Q: A tryptophan sits in a loop at this site, alongside helices rich in alanine and leucine. The target is a bacterial DUF3658 domain-containing protein, and the binder is a 75-residue minibinder.

Target sequence: MERNTAEDIFAACERALANLMEAEIAIAQISDPVERAELMKALLSSLAEITAGVRASALRQYPDIHPPEPHGAPDTTIVEEDVAIVSQLTTIDITAIDKALLAECASSWQKVARVVGDALHSSSPNLKKVPVGYYAQRIIALVELGKLESQGNLHYIRSSEVRLPNDSKSAA

Starting binder sequence: MKRLRKSKFSKISGEELLRLLRKLGFKLKPDDSADEFVELHSPRPYPSILELGDVYVFVYRVGDKYDVYVYIWED

Co-folded model of the target and the binder:
């Protein structure tokens, strides 16, 4: 297909997926659990066909259509409810978060989402309240400091990977 | 050549879902929970969408069970 056609298909699929999210919210309000489950199952099928069938057909021909900032907020976003938690972090807290992230990294490439999730689970109770978005911001900071190597867009933790630099393993 | 393979798994357990994801190439730890893994790897809450290359996994939770669609583009 032509590139502009693929772009039109992609944009239309993104609008359709957003509208299906509104339908999902309405379906969740159905009181009959059998009817609710049946409609949610139909919704799941529709999401699969639009995403993996139609949208993916365009993206497989023109992989660069997918913008660096795809639809929705970056994973590094701090929502308003969490701003107070993040603003109260001390240098000791931040150092502890960085240590937790580095402890989950290896010399092989790992998905940032995996590293962040594991670091959250291993963190002290007060640091488990810190949002995923802040842990993702710290990954960016560690890469900027040269403590991690990265590939992909670090603002999207499911689409990026990190690893320890090779020389950190050879330090004896 | 460019084929879309579709598979459906109804009412599978969290353990079965994690086993399926591992088979499809997702990196998991032995103590992962299905809900936490899906939440961290999907841009949206349930119904969830997980992508790895040409593999697309769609997950909906009903109670403690999962309905799962797996779509794979094959060359």
């Amino acid at each position: 297909m032509e590139r502009n056609t693929a772009e039109d298909i992609f944009a239309a699929c993104e609008r359709a997926l957003a509208n299906l999210m509104e339908a999902e919210i309405a379906i969740a309000q159905i009181s009959d659990p059998v009817e609710r489950a049946e409609l949610m199952k139909a919704l799941l099928s529709s999401l699969a066909e639009i995403t993996a069938g139609v949208r993916a057909s365009a993206l497989r021909q023109y992989p660069d259509i997918h913008p660096p900032e795809p639809h929705g907020a970056p994973d590094t976003t701090i929502v308003e409810e969490d701003v107070a938690i993040v603003s109260q972090l001390t240098t000791i807290d931040i150092t502890a978060i960085d240590k937790a992230l580095l402890a989950e990294c290896a010399s092989s490439w790992q998905k940032v989402a995996r590293v962040v999730g594991d670091a959250l689970h291993s963190s002290s109770p007060n640091l488990k309240k810190v949002p995923v978005g802040y842990y993702a911001q710290r990954i960016i900071a560690l890469v900027e400091l040269g403590k991690l190597e990265s590939q992909g867009n670090l603002h999207y933790i499911r689409s990026s990977e990190v690893r320890l630099p090779n020389d950190s393993k050879s330090a004896a | 050549m460019k084929r879309l393979r579709k598979s459906k798994f109804s009412k599978i357990s969290g353990e079965e879902l994690l086993r399926l994801l591992r088979k499809l190439g997702f990196k998991l730890k032995p103590d992962d929970s299905a809900d936490e893994f899906v939440e961290l790897h999907s841009p949206r809450p349930y119904p969830s969408i997980l992508e790895l290359g040409d593999v697309y996994v769609f997950v909906y939770r009903v109670g403690d069970k999962y309905d799962v669609y797996v779509y794979i583009w094959e060359d």

How are variants of this binder judged?

A: The complexes are computer models, and every outcome is predicted from them rather than measured. Each variant is compared with the reference, the best design so far, which at first is the starting binder.

Q: K6N changes the binder's first strand, where Lys6 forms a salt bridge with target Glu49. What happens?

A: Computed binding goes down sharply, and the binder has no reliable placement on the target. Asparagine is shorter and neutral, so losing the charge pair is a likely cause.

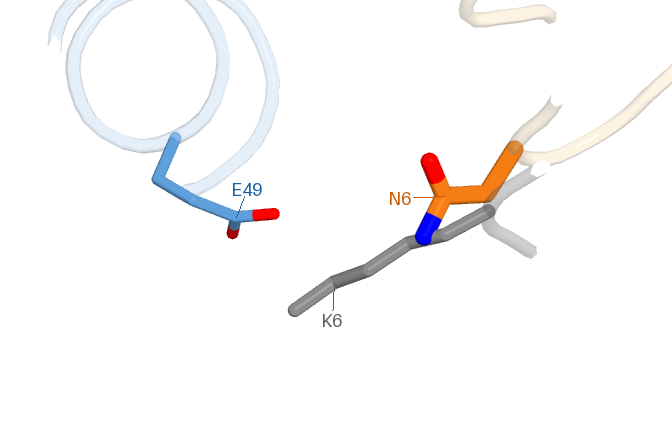
K6N beside target Glu49, with the old side chain gray, the new one orange and target residues blue. The close-ups each come from a single predicted structure, whose polar contacts are dashed; the description keeps to bonds found in a majority of the models.

Q: Binder His41, in the second helix, only grazes target Arg114 and Arg158. What does H41D do?

A: It is expected to reduce affinity, and no dependable pose emerges. An acid near two arginines looks reasonable, and the faint original contacts don't explain the loss.

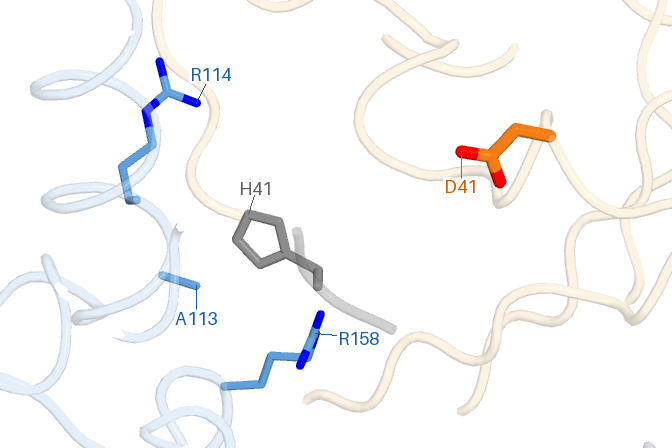
H41D overlaid on the reference pose, with target Ala113, Arg114 and Arg158.

Q: What about L28D/F37Q? Binder Leu28, in a loop, brushes target Arg114, while Phe37, in the binder's second helix, has no steady partner.

A: The pair is predicted to be very harmful, leaving the binding mode uncertain. Making two hydrophobic residues polar may disturb the binder's own fold, though neither can be blamed alone.

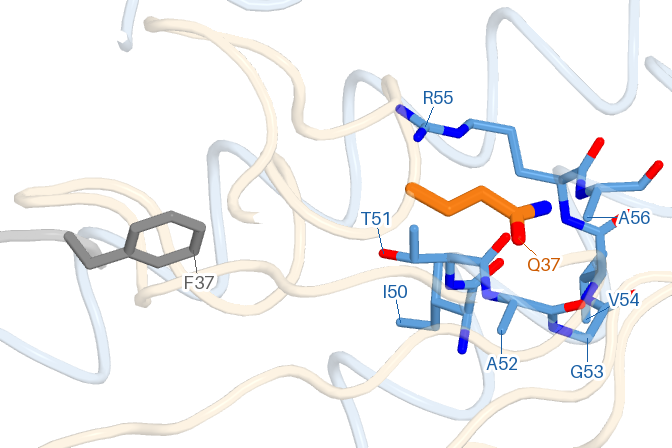
F37Q overlaid on the reference pose, with target residues Ile50 through Ala56.

Q: Binder Asp54, in a loop, pairs with target Arg60. Tyr71, on the binder's fourth strand, covers target Ala48, Glu49 and Ala52 and hydrogen-bonds to that glutamate. How does D54N/Y71H fare?

A: The modelled interaction gets much weaker, with no trustworthy pose. Asparagine gives up the charge and histidine has less reach than tyrosine, so either or both could matter.

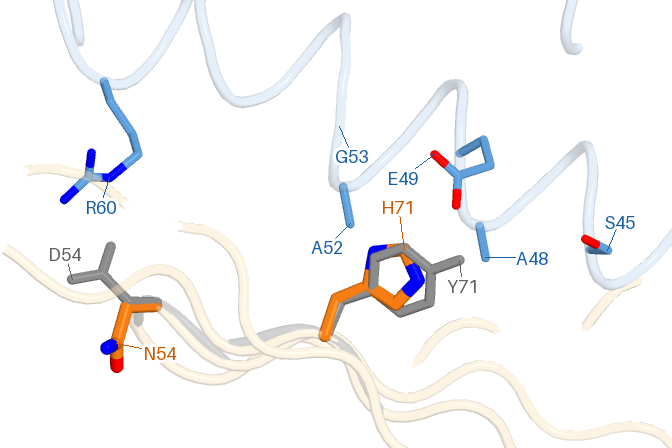
D54N/Y71H on the reference pose, with target Ala48, Glu49, Ala52 and Arg60.

Q: On that same strand, binder Trp73 lies against target Gly53, Ala56 and Arg60 and hydrogen-bonds to the backbone of target Ala52. What follows from W73V?

A: It is expected to hurt badly, and the binder finds no clear position. Glycine and alanine leave room on a helix for a broad ring. Valine probably cannot fill it, and its side chain offers no hydrogen bond.

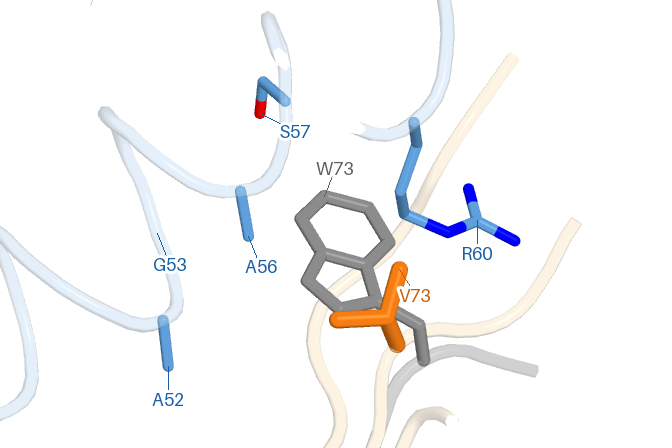
W73V on the reference pose, with target Ala52, Gly53, Ala56 and Arg60.

Q: K6D puts an acid in place of the binder lysine that pairs with target Glu49. What is the prediction?

A: Computed binding falls steeply, without a well-defined complex. The substitution presumably turns attraction into repulsion.

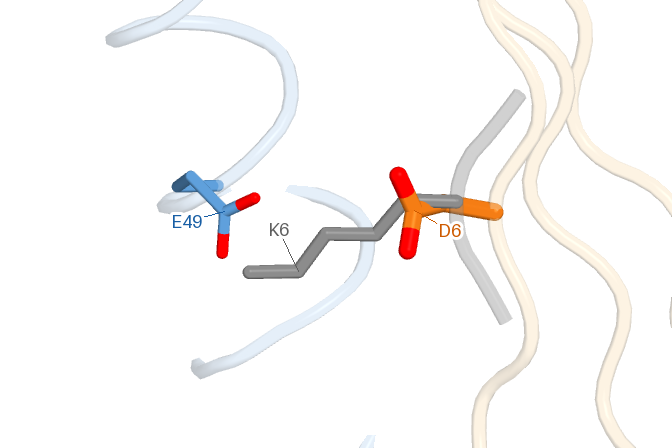
K6D beside target Glu49.

Q: K6P/D32E changes that lysine along with binder Asp32, a loop residue that pairs with target Arg114 and lies near target Asp118. And the result?

A: This variant is expected to reduce affinity greatly, and its pose is unresolved. Proline removes the charge and tends to disrupt strands, which could be enough. The effect of the longer acid cannot be separated out.

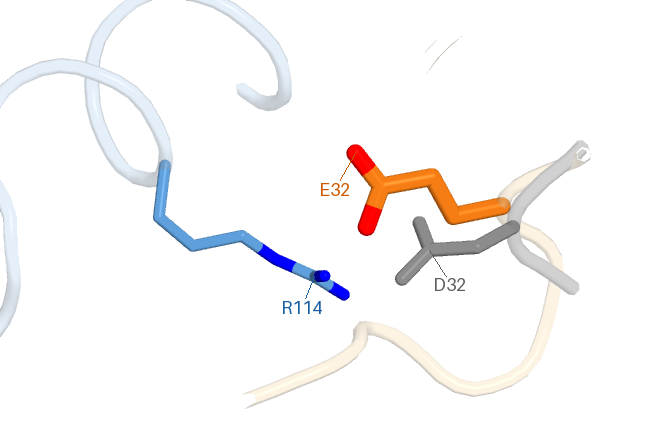
D32E on the reference pose, with target Arg114.

Q: Binder Leu40, in the second helix, touches target Gly117 and makes a backbone hydrogen bond to target Arg158. Binder Ile49, on the second strand, skims target Thr51. What does L40F/I49G do?

A: It is predicted to be very harmful, with no convincing placement. Phenylalanine might crowd its surroundings, while glycine might loosen the strand.

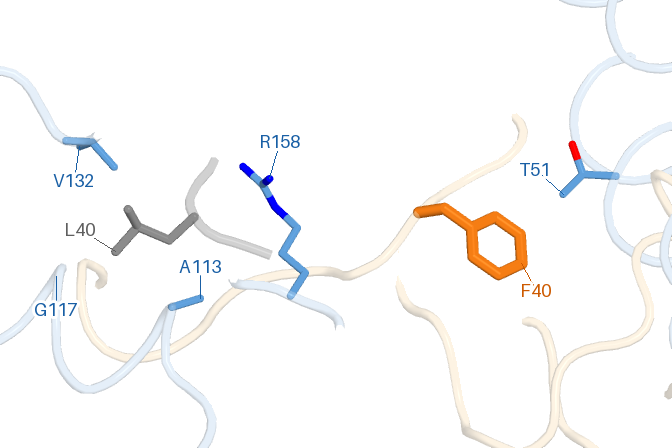
L40F on the reference pose, with target Ala113, Gly117 and Arg158.

Q: Tyr56, on the binder's third strand, rests on target Ala52 and Ala56. How about Y56E?

A: The modelled interaction becomes far weaker, and no reliable arrangement appears. Two alanine methyl groups suit an aromatic ring but offer nothing to a charge, so burying glutamate there is probably costly.

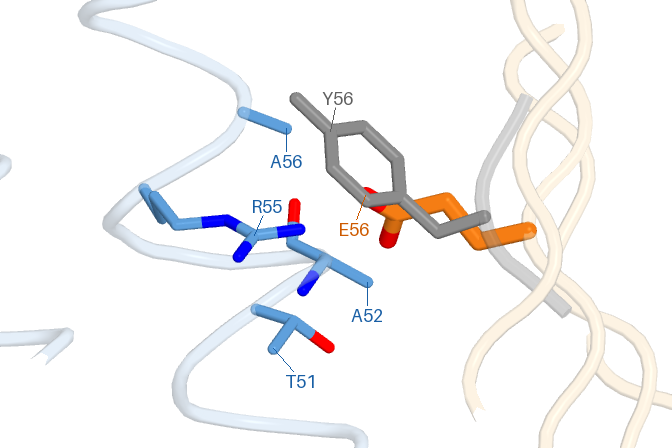
Y56E with target Thr51, Ala52, Arg55 and Ala56.

Q: R44I/Y69I replaces binder Arg44, a loop residue paired with target Glu24, and binder Tyr69, which meets target Leu44 and Ser45 from the fourth strand. What changes?

A: Computed binding goes down. Binder Ile44 barely reaches target Met21, and binder Ile69 keeps only target Ser45. The pose shifts, bringing binder Lys2 against target Arg60 and binder Pro47 against target Leu44, apparently too little to repay the lost salt bridge and ring packing.

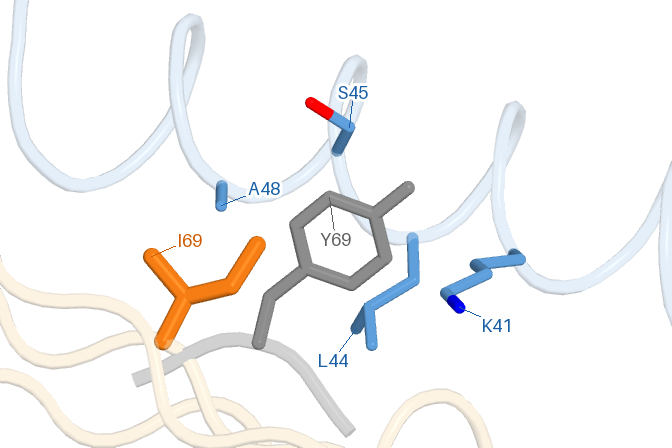
Y69I with target Lys41, Leu44, Ser45 and Ala48.

Q: Ser10, on the binder's first strand, has no lasting contact with the target. What does S10D bring?

A: It is expected to enhance affinity, and this variant becomes the reference. Asp10 forms a salt bridge with target Lys41, a plausible source of the gain. Elsewhere, binder Lys27, His41 and Leu52 gain packing against target Gln110, Arg114 and Trp109, respectively.

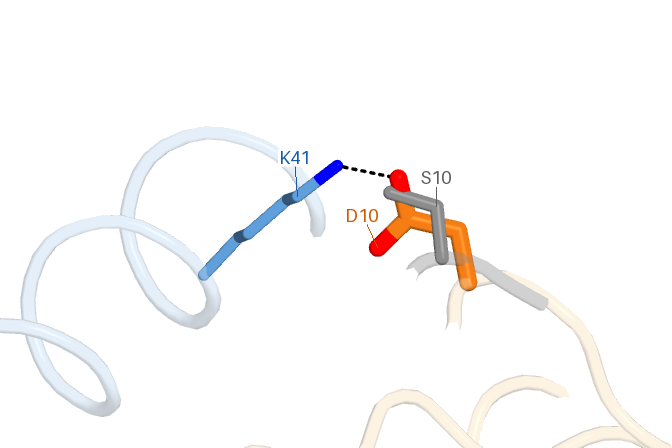
S10D beside target Lys41.

Q: D10M/W73H replaces that aspartate and the binder tryptophan covering target Gly53, Ala56 and Arg60. How does it compare?

A: It is expected to hurt. Binder Met10 touches target Lys41 without a charge pair. Binder His73 keeps the backbone hydrogen bond and target Arg60, but loses the glycine and alanine. Packing on target Gln110 and Trp109 also disappears. Either substitution could account for the decline.

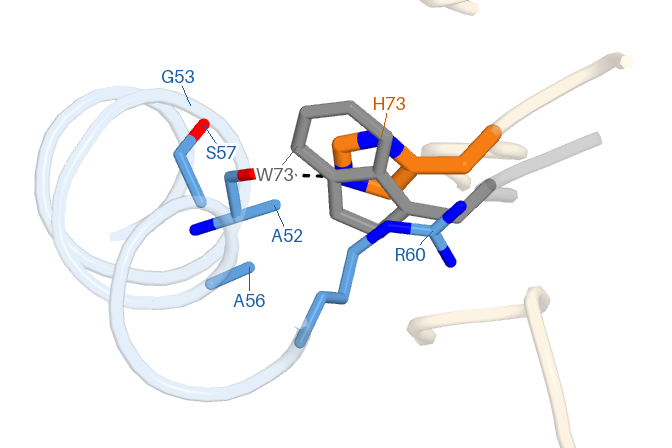
W73H with target Ala52, Gly53, Ala56 and Arg60.

Q: In the reference, binder Pro47 sits in a loop against target Glu24 and Leu47. What happens with P47I?

A: The modelled interaction gets stronger, so P47I joins S10D in the reference. Ile47 keeps both partners, adds target Met40, Leu43 and Leu44, and makes a backbone hydrogen bond to target Glu24. Its branched side chain seems to fill this hydrophobic patch better.

The pose also shifts. Binder Glu39 engages target Gln110, Lys111 and Arg114, while binder Lys27 leaves that glutamine, and binder Lys29 and Asp32 lose their salt bridges to target Asp118 and Arg114.

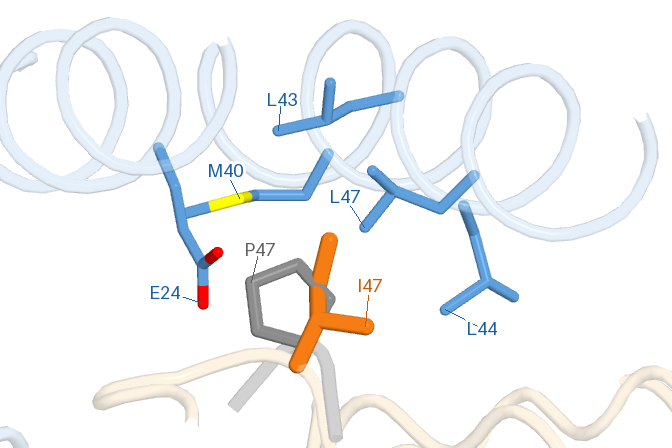
P47I, with the earlier binder overlaid on the new pose, among target Glu24, Met40, Leu43, Leu44 and Leu47.

Q: K6R/D67K alters the binder's partner for target Glu49, plus binder Asp67 on the fourth strand, which lightly touches target Lys41 and Leu44. What is expected?

A: A large reduction in predicted affinity, with no settled pose. Arginine keeps the charge but may fit differently, and binder Lys67 may repel target Lys41. This variant cannot distinguish those explanations.

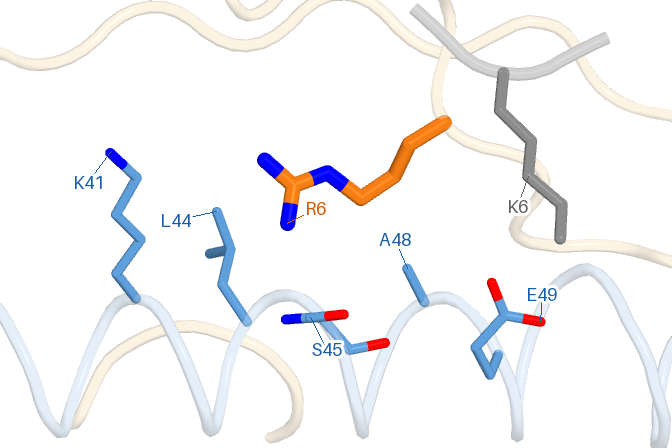
K6R on the reference pose, with target Lys41, Leu44, Ser45, Ala48 and Glu49.

Q: Binder Leu40 now only brushes target Lys111 and Glu161. What about L40S?

A: It is predicted to be very harmful, and the binder's placement becomes unclear. Such slight contacts don't explain that. Leucine may support the local structure, which would also fit the earlier loss with L40F/I49G.

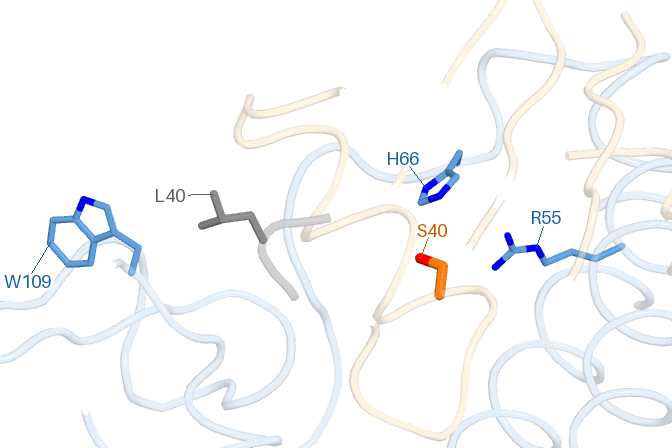
L40S on the reference pose, with target Arg55, His66 and Trp109.

Q: Binder Glu36, in the second helix, grazes target Ser108. Binder Tyr46, in a loop, contacts target Glu24, Ala28, Met40 and Gly117. It has a backbone hydrogen bond to that glutamate and also bonds to the backbone of target Gly117 and Asp118. How does E36F/Y46F fare?

A: Computed binding goes up, and both substitutions enter the reference. Binder Phe36 just reaches target Arg114. Binder Phe46 gives up target Gly117 and Asp118, keeps its other contacts and adds target Ile25. Binder Lys27, Lys29 and Asp32 regain the contacts lost with P47I, while binder Glu39 loses those it gained. Removing the hydroxyl may let the ring settle into nonpolar surroundings, but the credit belongs to the pair.

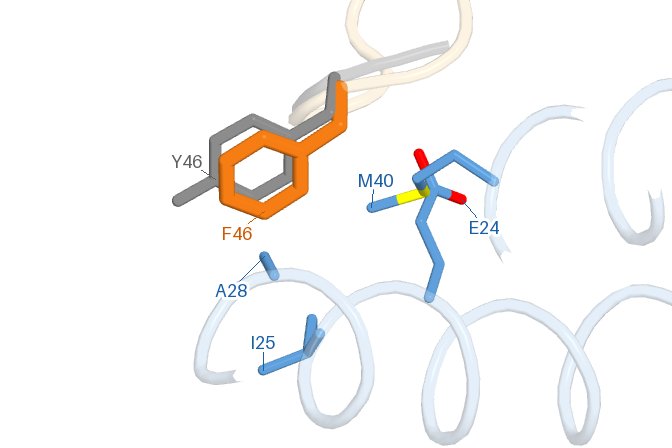
Y46F, with the earlier binder overlaid on the new pose, among target Glu24, Ile25, Ala28 and Met40.

Q: Binder Trp73 still covers target Gly53, Ala56 and Arg60 and bonds to the backbone of target Ala52. What does W73Y do?

A: The modelled interaction gets weaker. Tyr73 keeps the hydrogen bond and lies against target Ala52, Ala56 and Arg60, but misses Gly53. Binder Leu52 also loses target Trp109. Taken with valine and histidine, this suggests that tryptophan's broad ring matters beyond the hydrogen bond.

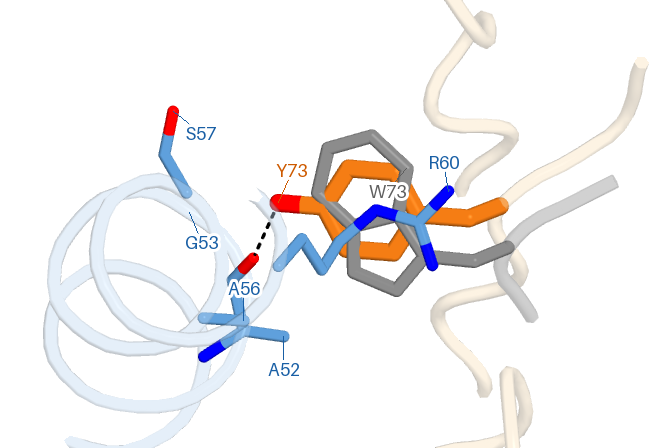
W73Y with target Ala52, Gly53, Ala56 and Arg60.

Q: Which design comes out best overall?

A: The one carrying S10D/E36F/Y46F/P47I. Its predicted binding is far better than that of the starting binder, and its interface is modelled with confidence.

Final binder sequence: MKRLRKSKFDKISGEELLRLLRKLGFKLKPDDSADFFVELHSPRPFISILELGDVYVFVYRVGDKYDVYVYIWED

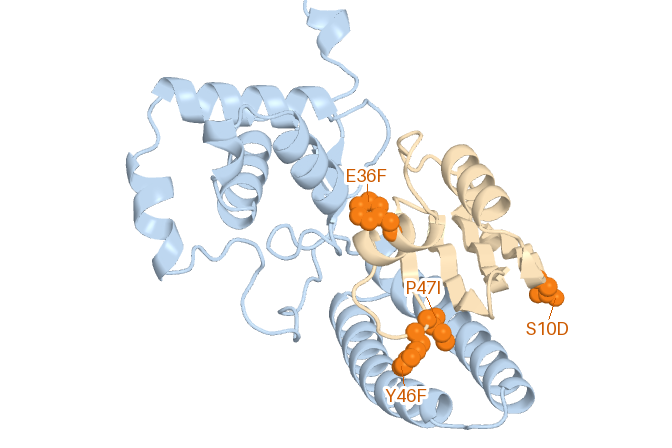
The whole final complex, with the target pale blue, the binder pale orange and side chains that differ from the start as orange spheres.

Q: What does this target want from a binder?

A: The predictions favor aromatic rings laid across the target helix from Met40 to Arg60. Binder Tyr56, Phe58, Tyr60, Tyr69, Tyr71 and Trp73 supply them, with single substitutions supporting Tyr56 and Trp73 most directly. Next to these, they favor a hydrophobic binder loop over the patch around target Met40, with isoleucine at 47 and phenylalanine at 46, the latter supported only together with Phe36.

Around that core, the models favor complementary charges, most clearly binder Lys6 for target Glu49 and binder Asp10 for target Lys41. Binder Arg44, Asp54 and Asp32 also pair with target Glu24, Arg60 and Arg114, although no variant isolates their contributions.

On the binder, the predictions argue against shrinking Trp73, putting an acid at 56 or 41, and neutralizing or reversing Lys6. They also favor keeping Leu40, a reminder that a hydrophobic residue can matter even when it hardly touches the target.